The binder covers one compact patch of the target, in which exposed nonpolar side chains sit beside charged ones and a loop offers its backbone for hydrogen bonding. The target is a histidine kinase from Actinomycetota, and the chain modelled here may be only one domain of it. All structures and all outcomes below come from computation; nothing has been measured.

Target sequence: MSSSPAVSVLVVDDQRPFRLAVRAVLRRAAGFVLAGEAETGEDALTAAARLRPDLVLMDVNLPGINGVVAGSRIQQDAPGTVVVLCSTYVRTDLPAAVADSGLDYLCKEDLAPSVLRDIWRRHGPDGPPDAPAPAPAPA

Starting binder sequence: SRFRRELRKLLRQIRSIYRYYAKTIGLILEEYEEEEEGEEEEEELRELIRQLIRDFRKQVRREINKFLRKFRQ

A model of the two together, with the target as the first chain:
């Protein structure tokens, strides 16, 4: 039977390629399931409130309110939800708003099942003491 | 110089975009290889790949245009 509940994931991106990549990766990531998708920051707020996902993968560049604003708001409203900002910005060149957000960050080229497990391990029930995690990254 | 720093940032950004789309295409190809169905699935795959390549070109062009605007282009 179920040993532990799966980690529910909300993916937020107005661009289809990232949503397709997340779907493909989640099929290979035991313990993770797709809870839903959203295409704008406003829709992400609504979806997060309704679905109460464990993990939100939030594109930085969204129409309407941007992903930093939407992600920060979700984190405020649901401190147990792990919010990760996602984009193609390389980590050494992050815009200040992203770097200063306090949210975790995933460069989209790095999306993989092992990376999702690492993110969850950092922030999930057994995560480290620091609130939003710092260091993504392959060093 | 500022120009060289911005150019290096552009090149890193283009590489990140390329790697992202290449990874996405690879994931999709793996899904279709495991589910090999028939002509309709093959046509769907081709159309999806065409769309991804089109989106990749558009994203790269946007980054190049942003760079050129910083230097009065």
């Amino acid at each position: 039977m179920s040993s532990s509940p799966a980690v529910s994931v909300l993916v937020v991106d107005d661009q289809r390629p990232f949503r397709l990549a997340v779907r493909a990766v989640l099929r290979r990531a035991a313990g993770f399931v797709l809870a839903g998708e959203a295409e704008t920051g406003e829709d992400a707020l609504t979806a997060a409130a309704r679905l109460r996902p464990d993990l939100v993968l939030m594109d930085v560049n969204l129409p309407g309110i941007n992903g930093v604003v939407a992600g920060s708001r979700i984190q405020q409203d649901a401190p147990g939800t792990v919010v990760v900002l996602c984009s193609t910005y390389v980590r050494t060149d992050l815009p200040a708003a992203v770097a200063d957000s306090g949210l975790d960050y995933l460069c989209k080229e790095d999306l993989a099942p092992s990376v999702l497990r690492d993110i969850w391990r950092r922030h999930g029930p057994d995560g480290p003491p620091d609130a939003p995690a710092p260091a993504p990254a392959p060093a | 110089s500022r120009f060289r720093r911005e150019l290096r940032k552009l090149l890193r950004q283009i590489r990140s975009i390329y790697r992202y789309y290449a990874k996405t295409i690879g994931l999709i190809l793996e899904e279709y290889e495991e589910e090999e169905e028939g002509e309709e699935e093959e046509e769907e795959l081709r159309e999806l790949i065409r769309q991804l390549i089109r989106d990749f070109r558009k994203q790269v062009r946007r980054e190049i245009n942003k760079f050129l605007r910083k230097f009065r282009q």

The binder is a minibinder whose two long helices are joined by a short loop. Helix 1 makes most of the contacts. Near its start, Arg12 forms a salt bridge with target Asp93, while Gln13 and Ser16 hydrogen-bond to the backbone of target Thr88. Further along, Tyr20 lies against target Phe18, Thr88, Lys108 and Glu109, Lys23 reaches target Glu109 and Leu111, and Leu27 packs against target Ala21 and Ala24. Glu30 and Glu31 pair with target Arg28 and Arg27. Helix 2 adds Leu52, against target Pro17, and Gln59, which hydrogen-bonds to target Thr88.

Each variant is compared with the template, the best design so far. A mutation is carried forward only when its variant is predicted to improve on that template.

Variant 1: Asp55Leu

Asp55Leu, on helix 2, is predicted to be beneficial, and it enters the template. Asp55 has no steady contact with the target, whereas Leu55 packs against target Pro17. A likely reason is that a nonpolar side chain suits the proline better than a charged one does.

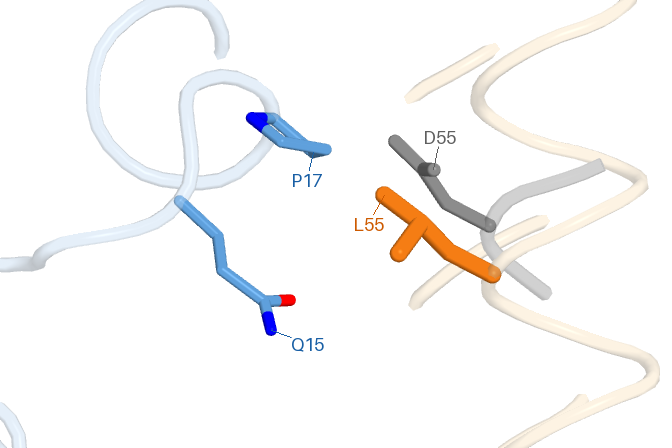
Asp55Leu beside target Gln15 and Pro17, with the old side chain in gray, the new one in orange and the target's residues in blue. The close-ups each come from a single predicted structure, whose polar contacts are dashed; a bond that most other predictions lack is treated as absent in the text.

Variant 2: Leu55His

Leu55His returns to the same position and is predicted to diminish binding, so Leu55 stays. His55 leaves target Pro17 and rests on target Gln15 instead. Binder Tyr21 gains a hydrogen bond to Gln15, but Leu27 loses its contact with target Ala24. The more polar histidine probably gives up nonpolar contact that the new hydrogen bond does not repay.

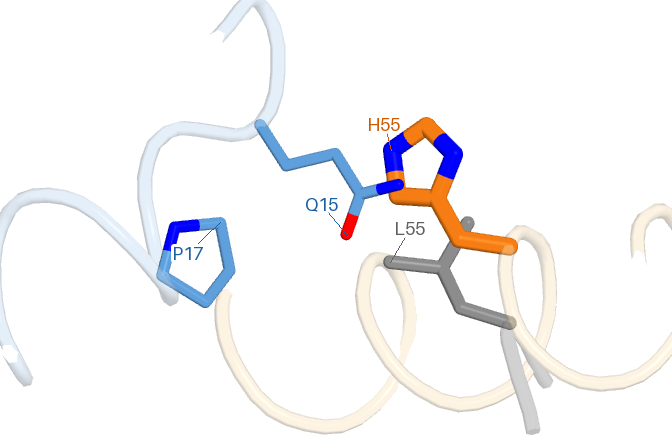
Leu55His beside target Gln15 and Pro17.

Variant 3: Ser16Tyr

Ser16Tyr, on helix 1, is predicted to be strongly deleterious, and the template is unchanged. Ser16 is a small residue whose side chain hydrogen-bonds to the backbone of target Thr88. With tyrosine there, the model no longer settles on a reliable placement of the binder, so no new contacts can be read. The bulk of tyrosine is the likely problem at a site occupied by so small a residue.

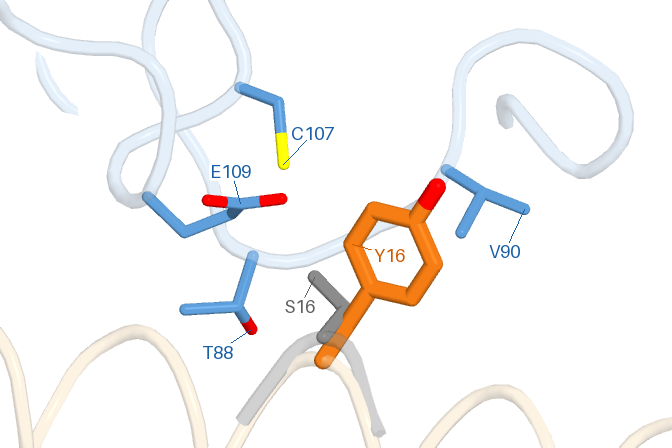
Ser16Tyr beside target Thr88, Val90, Cys107 and Glu109.

Variant 4: Tyr20Arg

Tyr20Arg is predicted to destabilize the complex by a wide margin and is not kept. Tyr20 hydrogen-bonds to the backbone of target Phe18 and packs against Phe18, Thr88, Lys108 and Glu109. Arg20 gains a salt bridge with target Asp13 and still touches Phe18, Thr88 and Lys108, but it loses the hydrogen bond and the contact with Glu109. Gln13 also loses its hydrogen bond to the backbone of Thr88. Placing a positive charge close to Lys108 probably contributes to the loss.

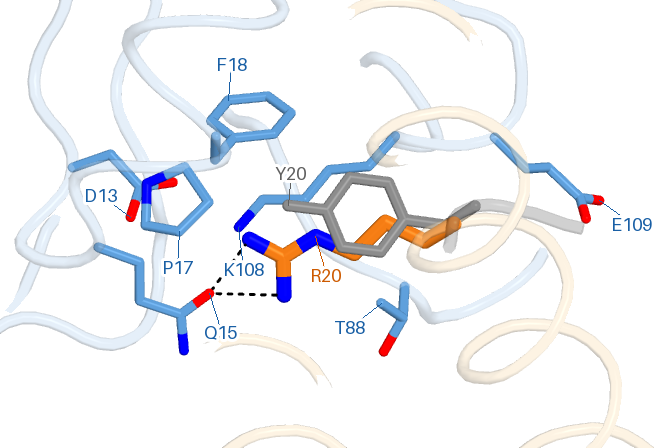
Tyr20Arg beside target Asp13, Gln15, Pro17, Phe18, Thr88, Lys108 and Glu109.

Variant 5: Arg12Tyr

Arg12Tyr, near the start of helix 1, is predicted to be deleterious, and Arg12 remains. The arginine forms a salt bridge with target Asp93. Tyr12 has no charge to offer that aspartate and makes only a marginal contact with target Val90. Loss of the charge pair is the simplest explanation.

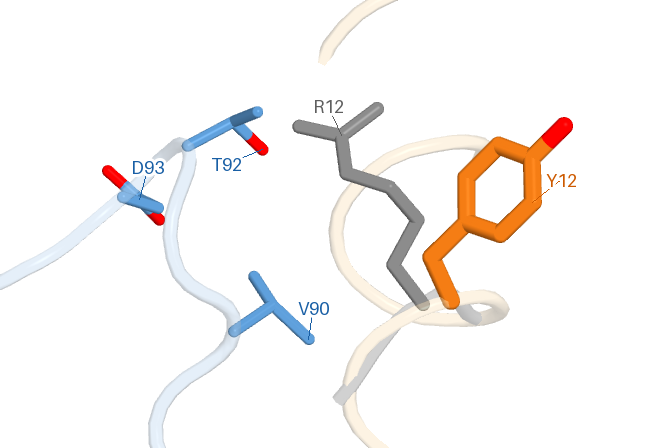
Arg12Tyr beside target Val90, Thr92 and Asp93.

Variant 6: Thr24Ile

Thr24Ile, midway along helix 1, is predicted to be neutral, and the template keeps its threonine. In this template Thr24 packs against target Pro17. Ile24 does the same and adds target Ala21, while Leu27 loses its contact with target Ala24. The nonpolar contact gained and the one lost may roughly cancel.

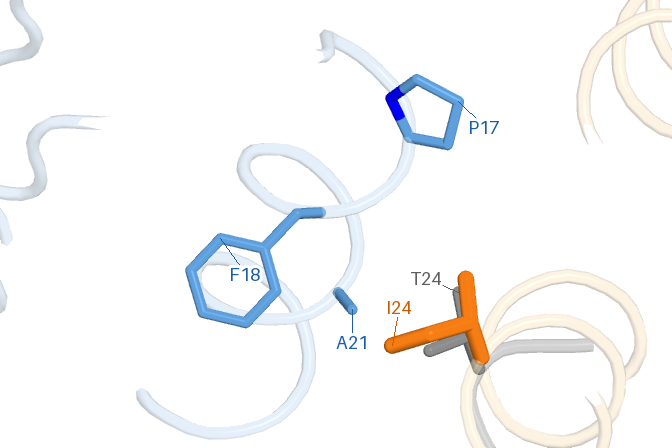
Thr24Ile beside target Pro17, Phe18 and Ala21.

Variant 7: Gln13Ile

For Gln13Ile, the change is predicted to diminish binding severely, and it is dropped. Gln13 hydrogen-bonds to target Thr88, at both its backbone and its side chain, and packs against target Tyr89. Ile13 keeps only the contact with Tyr89. Isoleucine's side chain cannot hydrogen-bond, which plausibly accounts for much of the loss.

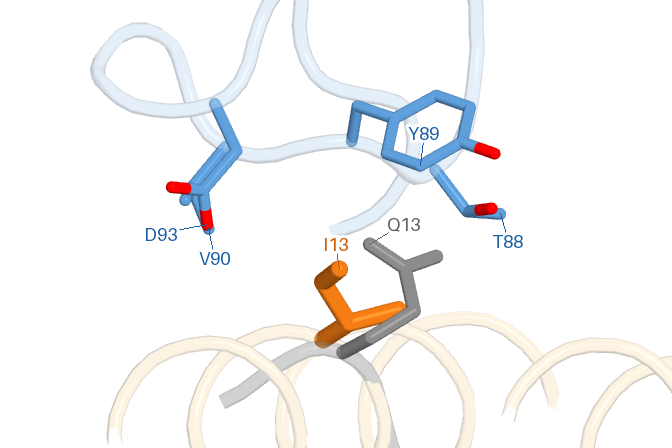
Gln13Ile beside target Thr88, Tyr89, Val90 and Asp93.

Variant 8: Glu34Phe

Glu34Phe, at the far end of helix 1, is predicted to make no real difference and is not adopted. Glu34 forms a salt bridge with target Arg28, and Phe34 finds no steady partner. That this loss costs so little suggests that the charge pair contributes only modestly here.

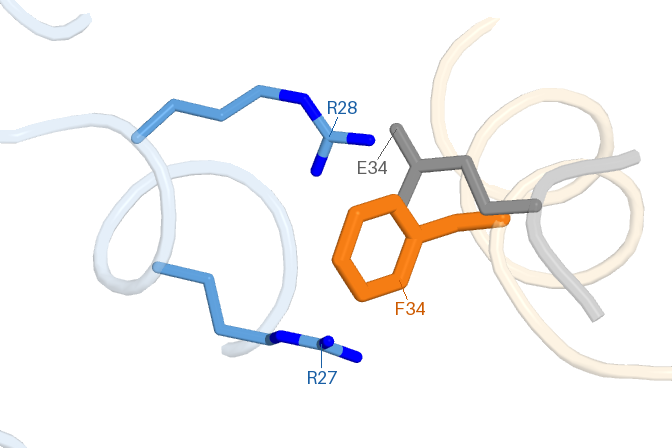
Glu34Phe beside target Arg27 and Arg28.

Variant 9: Tyr20Asp

Tyr20Asp is predicted to be highly deleterious, and Tyr20 stays in the template. The tyrosine's hydrogen bond to the backbone of target Phe18 and its broad packing have no visible replacement, because the model finds no dependable arrangement for this variant. Aspartate is short and charged, a poor substitute for a large aromatic residue over a partly nonpolar surface.

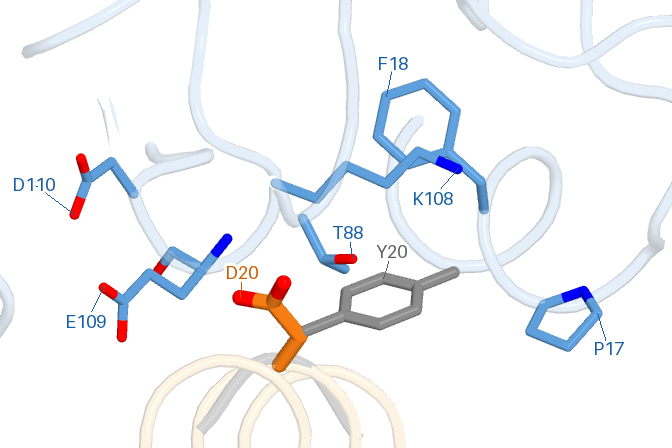
Tyr20Asp, laid onto the earlier design's pose, beside target Pro17, Phe18, Thr88, Lys108, Glu109 and Asp110.

Variant 10: Tyr20Leu

Tyr20Leu is predicted to boost binding, and Leu20 joins the template. Leucine gives up the hydrogen bond to target Phe18 but still packs against Phe18 and Lys108. Around it, Gln13, Ser16 and Ile17 pack against target Thr88, although Gln13 and Gln59 lose hydrogen bonds to that residue and Leu48 loses target Leu20. Leucine is nonpolar, unlike arginine or aspartate, which may be why it is tolerated here; the improvement may come from the closer packing on Thr88.

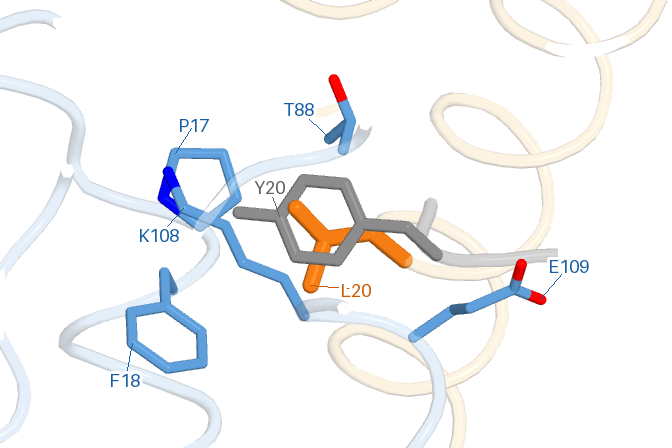
Tyr20Leu beside target Pro17, Phe18, Thr88, Lys108 and Glu109.

Variant 11: Leu52Val

Leu52Val, on helix 2, is predicted to destabilize the complex markedly, so Leu52 remains. Leu52 packs against target Pro17 and Leu20, but Val52 has no steady contact. Leu55 gains Pro17, yet Thr24 loses target Leu20. Valine's shorter side chain probably fails to fill the space that leucine occupies.

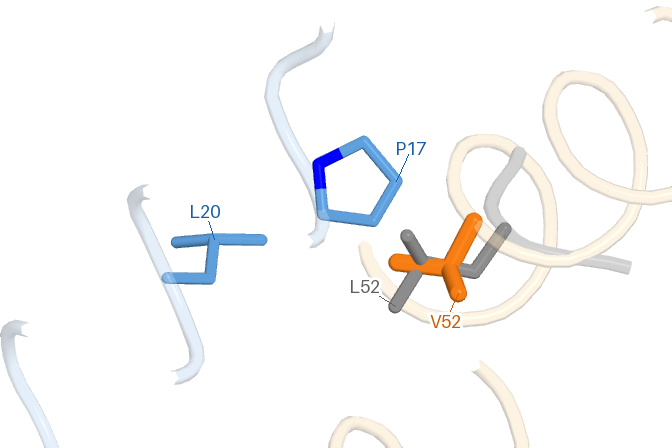
Leu52Val beside target Pro17 and Leu20.

Variant 12: Glu35Ala

Glu35Ala, in the loop between the helices, is predicted to be deleterious and is set aside. Neither residue touches the target steadily. Elsewhere, Leu20 gains target Glu109, and Tyr21 and Thr24 gain Phe18, while Gln13 and Ser16 lose their packing on Thr88 and Tyr21 loses Pro17. These mixed shifts do not clearly explain the result.

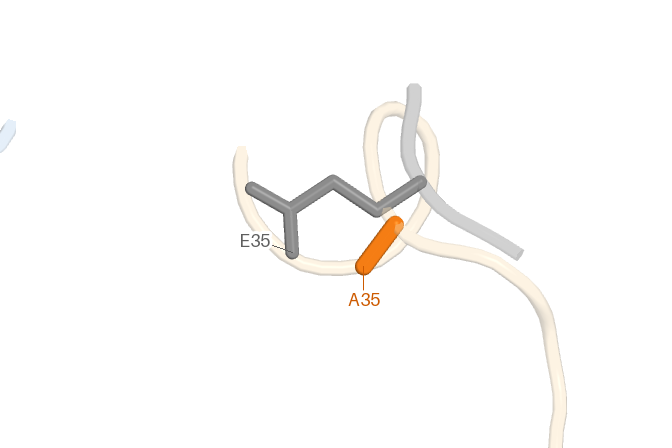
Glu35Ala, with the old binder laid onto the new pose and no target residue close enough to be drawn.

Variant 13: Leu27Ile

Leu27Ile is predicted to be strongly deleterious, and the template keeps leucine. Leu27 packs against target Ala21 and Ala24; Ile27 retains only Ala24. Lys23 also loses its contact with target Glu109. The two side chains are equally nonpolar and similar in size, so their different shape is the likelier cause.

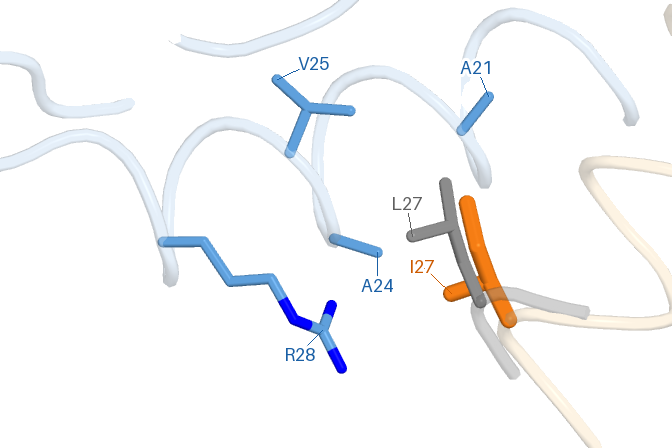
Leu27Ile beside target Ala21, Ala24, Val25 and Arg28.

Variant 14: Thr24Val

Thr24Val is predicted to diminish binding, and Thr24 is retained. In the present template, Thr24 hydrogen-bonds to the backbone of target Pro17 and packs against Pro17 and Leu20. Val24 packs against Pro17, Phe18 and Ala21 but cannot make that hydrogen bond, a probable source of the loss. Other contacts shift too: Gln51 gains a hydrogen bond to target Gln15, while Arg19 loses its salt bridge with target Glu109.

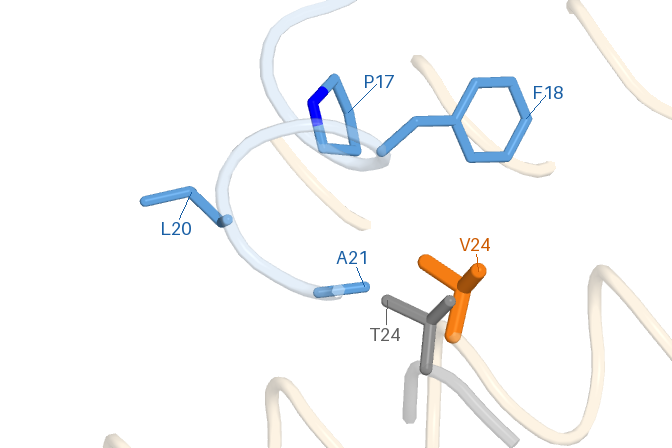
Thr24Val beside target Pro17, Phe18, Leu20 and Ala21.

Variant 15: Lys23Leu

Lys23Leu, on helix 1, is predicted to be beneficial, and Leu23 enters the template. Lys23 packs against target Glu109 and hydrogen-bonds to the backbone of target Leu111. Leu23 keeps the first contact and loses the second. Nothing in the listed contacts accounts for the gain.

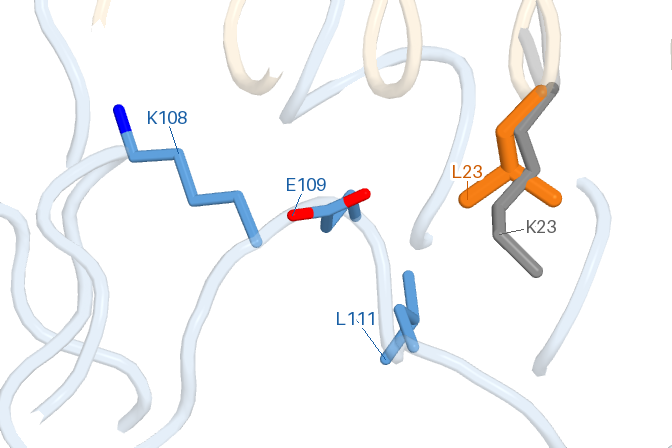
Lys23Leu beside target Lys108, Glu109 and Leu111.

Variant 16: Thr24Ile

Thr24Ile, now tested in a template carrying Leu20 and Leu23, is predicted to be severely deleterious and is rejected. Ile24 still packs against target Pro17 but loses Leu20 and the hydrogen bond to the backbone of Pro17. That bond is absent from the template used for the earlier Thr24Ile variant, which may explain why the same mutation costs more here. A new salt bridge from Glu31 to target Arg28 and a contact from Leu55 to Pro17 do not compensate.

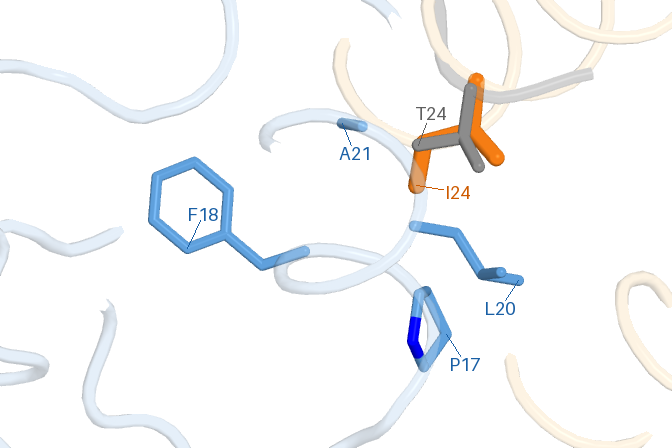
Thr24Ile, in the later template, beside target Pro17, Phe18, Leu20 and Ala21.

Variant 17: Ser16Thr

Ser16Thr is predicted to be deleterious, though less severely than Ser16Tyr, and Ser16 stays. Thr16 keeps the hydrogen bond to the backbone of target Thr88. It loses its packing on Thr88 and its hydrogen bond to target Glu109, against which it now packs. Arg19 also loses its salt bridge with Glu109. Even one extra methyl group may be more than this site comfortably holds.

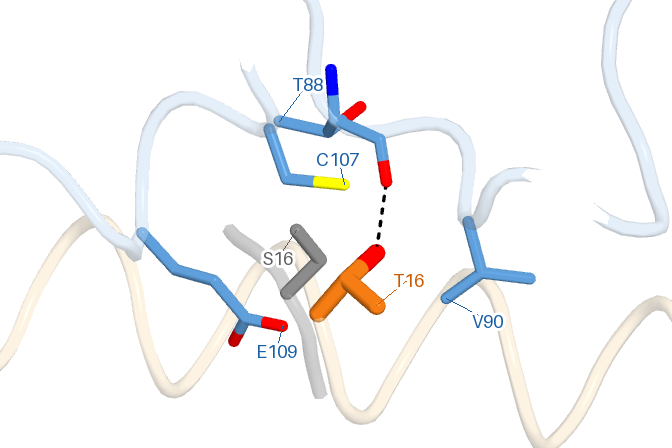
Ser16Thr beside target Thr88, Val90, Cys107 and Glu109.

Variant 18: Arg12Glu

Arg12Glu is predicted to weaken binding greatly, and Arg12 is kept. The mutation replaces the salt bridge to target Asp93 with a negative charge close to that same aspartate. Repulsion between like charges is the natural inference. Gln13 also loses its packing on Thr88.

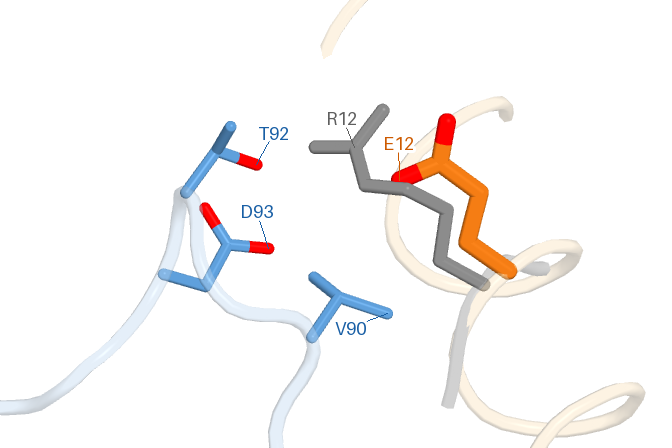
Arg12Glu beside target Val90, Thr92 and Asp93.

The best design overall is the template that carries Asp55Leu + Tyr20Leu + Lys23Leu. It is predicted to bind far better than the starting design, and its modelled interface is confident.

Final binder sequence: SRFRRELRKLLRQIRSIYRLYALTIGLILEEYEEEEEGEEEEEELRELIRQLIRLFRKQVRREINKFLRKFRQ

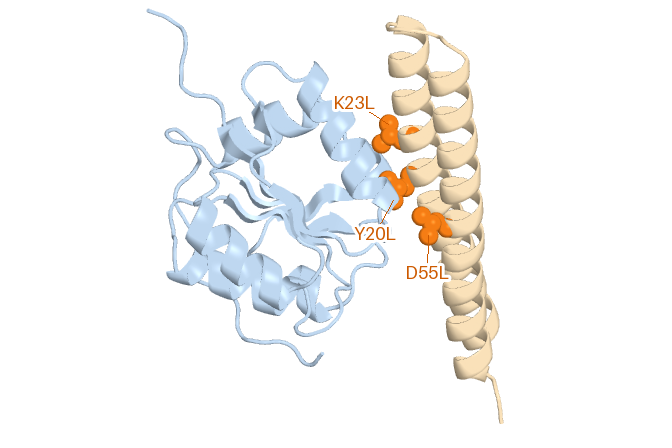
The whole final complex, with the target in pale blue, the binder in pale orange and the side chains that differ from the start shown as orange spheres.

What this target wants from a binder, as far as the predictions go, is a helix that matches its charges at the edges and its nonpolar surface in the middle. Position 12 favors a positive charge facing target Asp93; neutral tyrosine and negative glutamate both fare worse. Position 13 favors a side chain able to hydrogen-bond to target Thr88, and position 16 favors serine, since both larger residues tried there are predicted to cost binding.

Over target Phe18 and Lys108, position 20 favors leucine, with tyrosine second and charged residues best avoided. Leucine is also favored at position 23, beside target Glu109, though the reason is unclear. At position 24, threonine is the safer choice once it hydrogen-bonds to the backbone of target Pro17; without that bond, isoleucine does about as well.

Leucine is favored at positions 27 and 52, where the branched alternatives isoleucine and valine lose contact with target Ala21 and Pro17 respectively. Position 55 favors leucine over aspartate or histidine, although its contact with Pro17 comes and goes between models. The salt bridge from Glu34 to target Arg28 appears dispensable when tested alone, while Glu35 is better left in place despite touching nothing.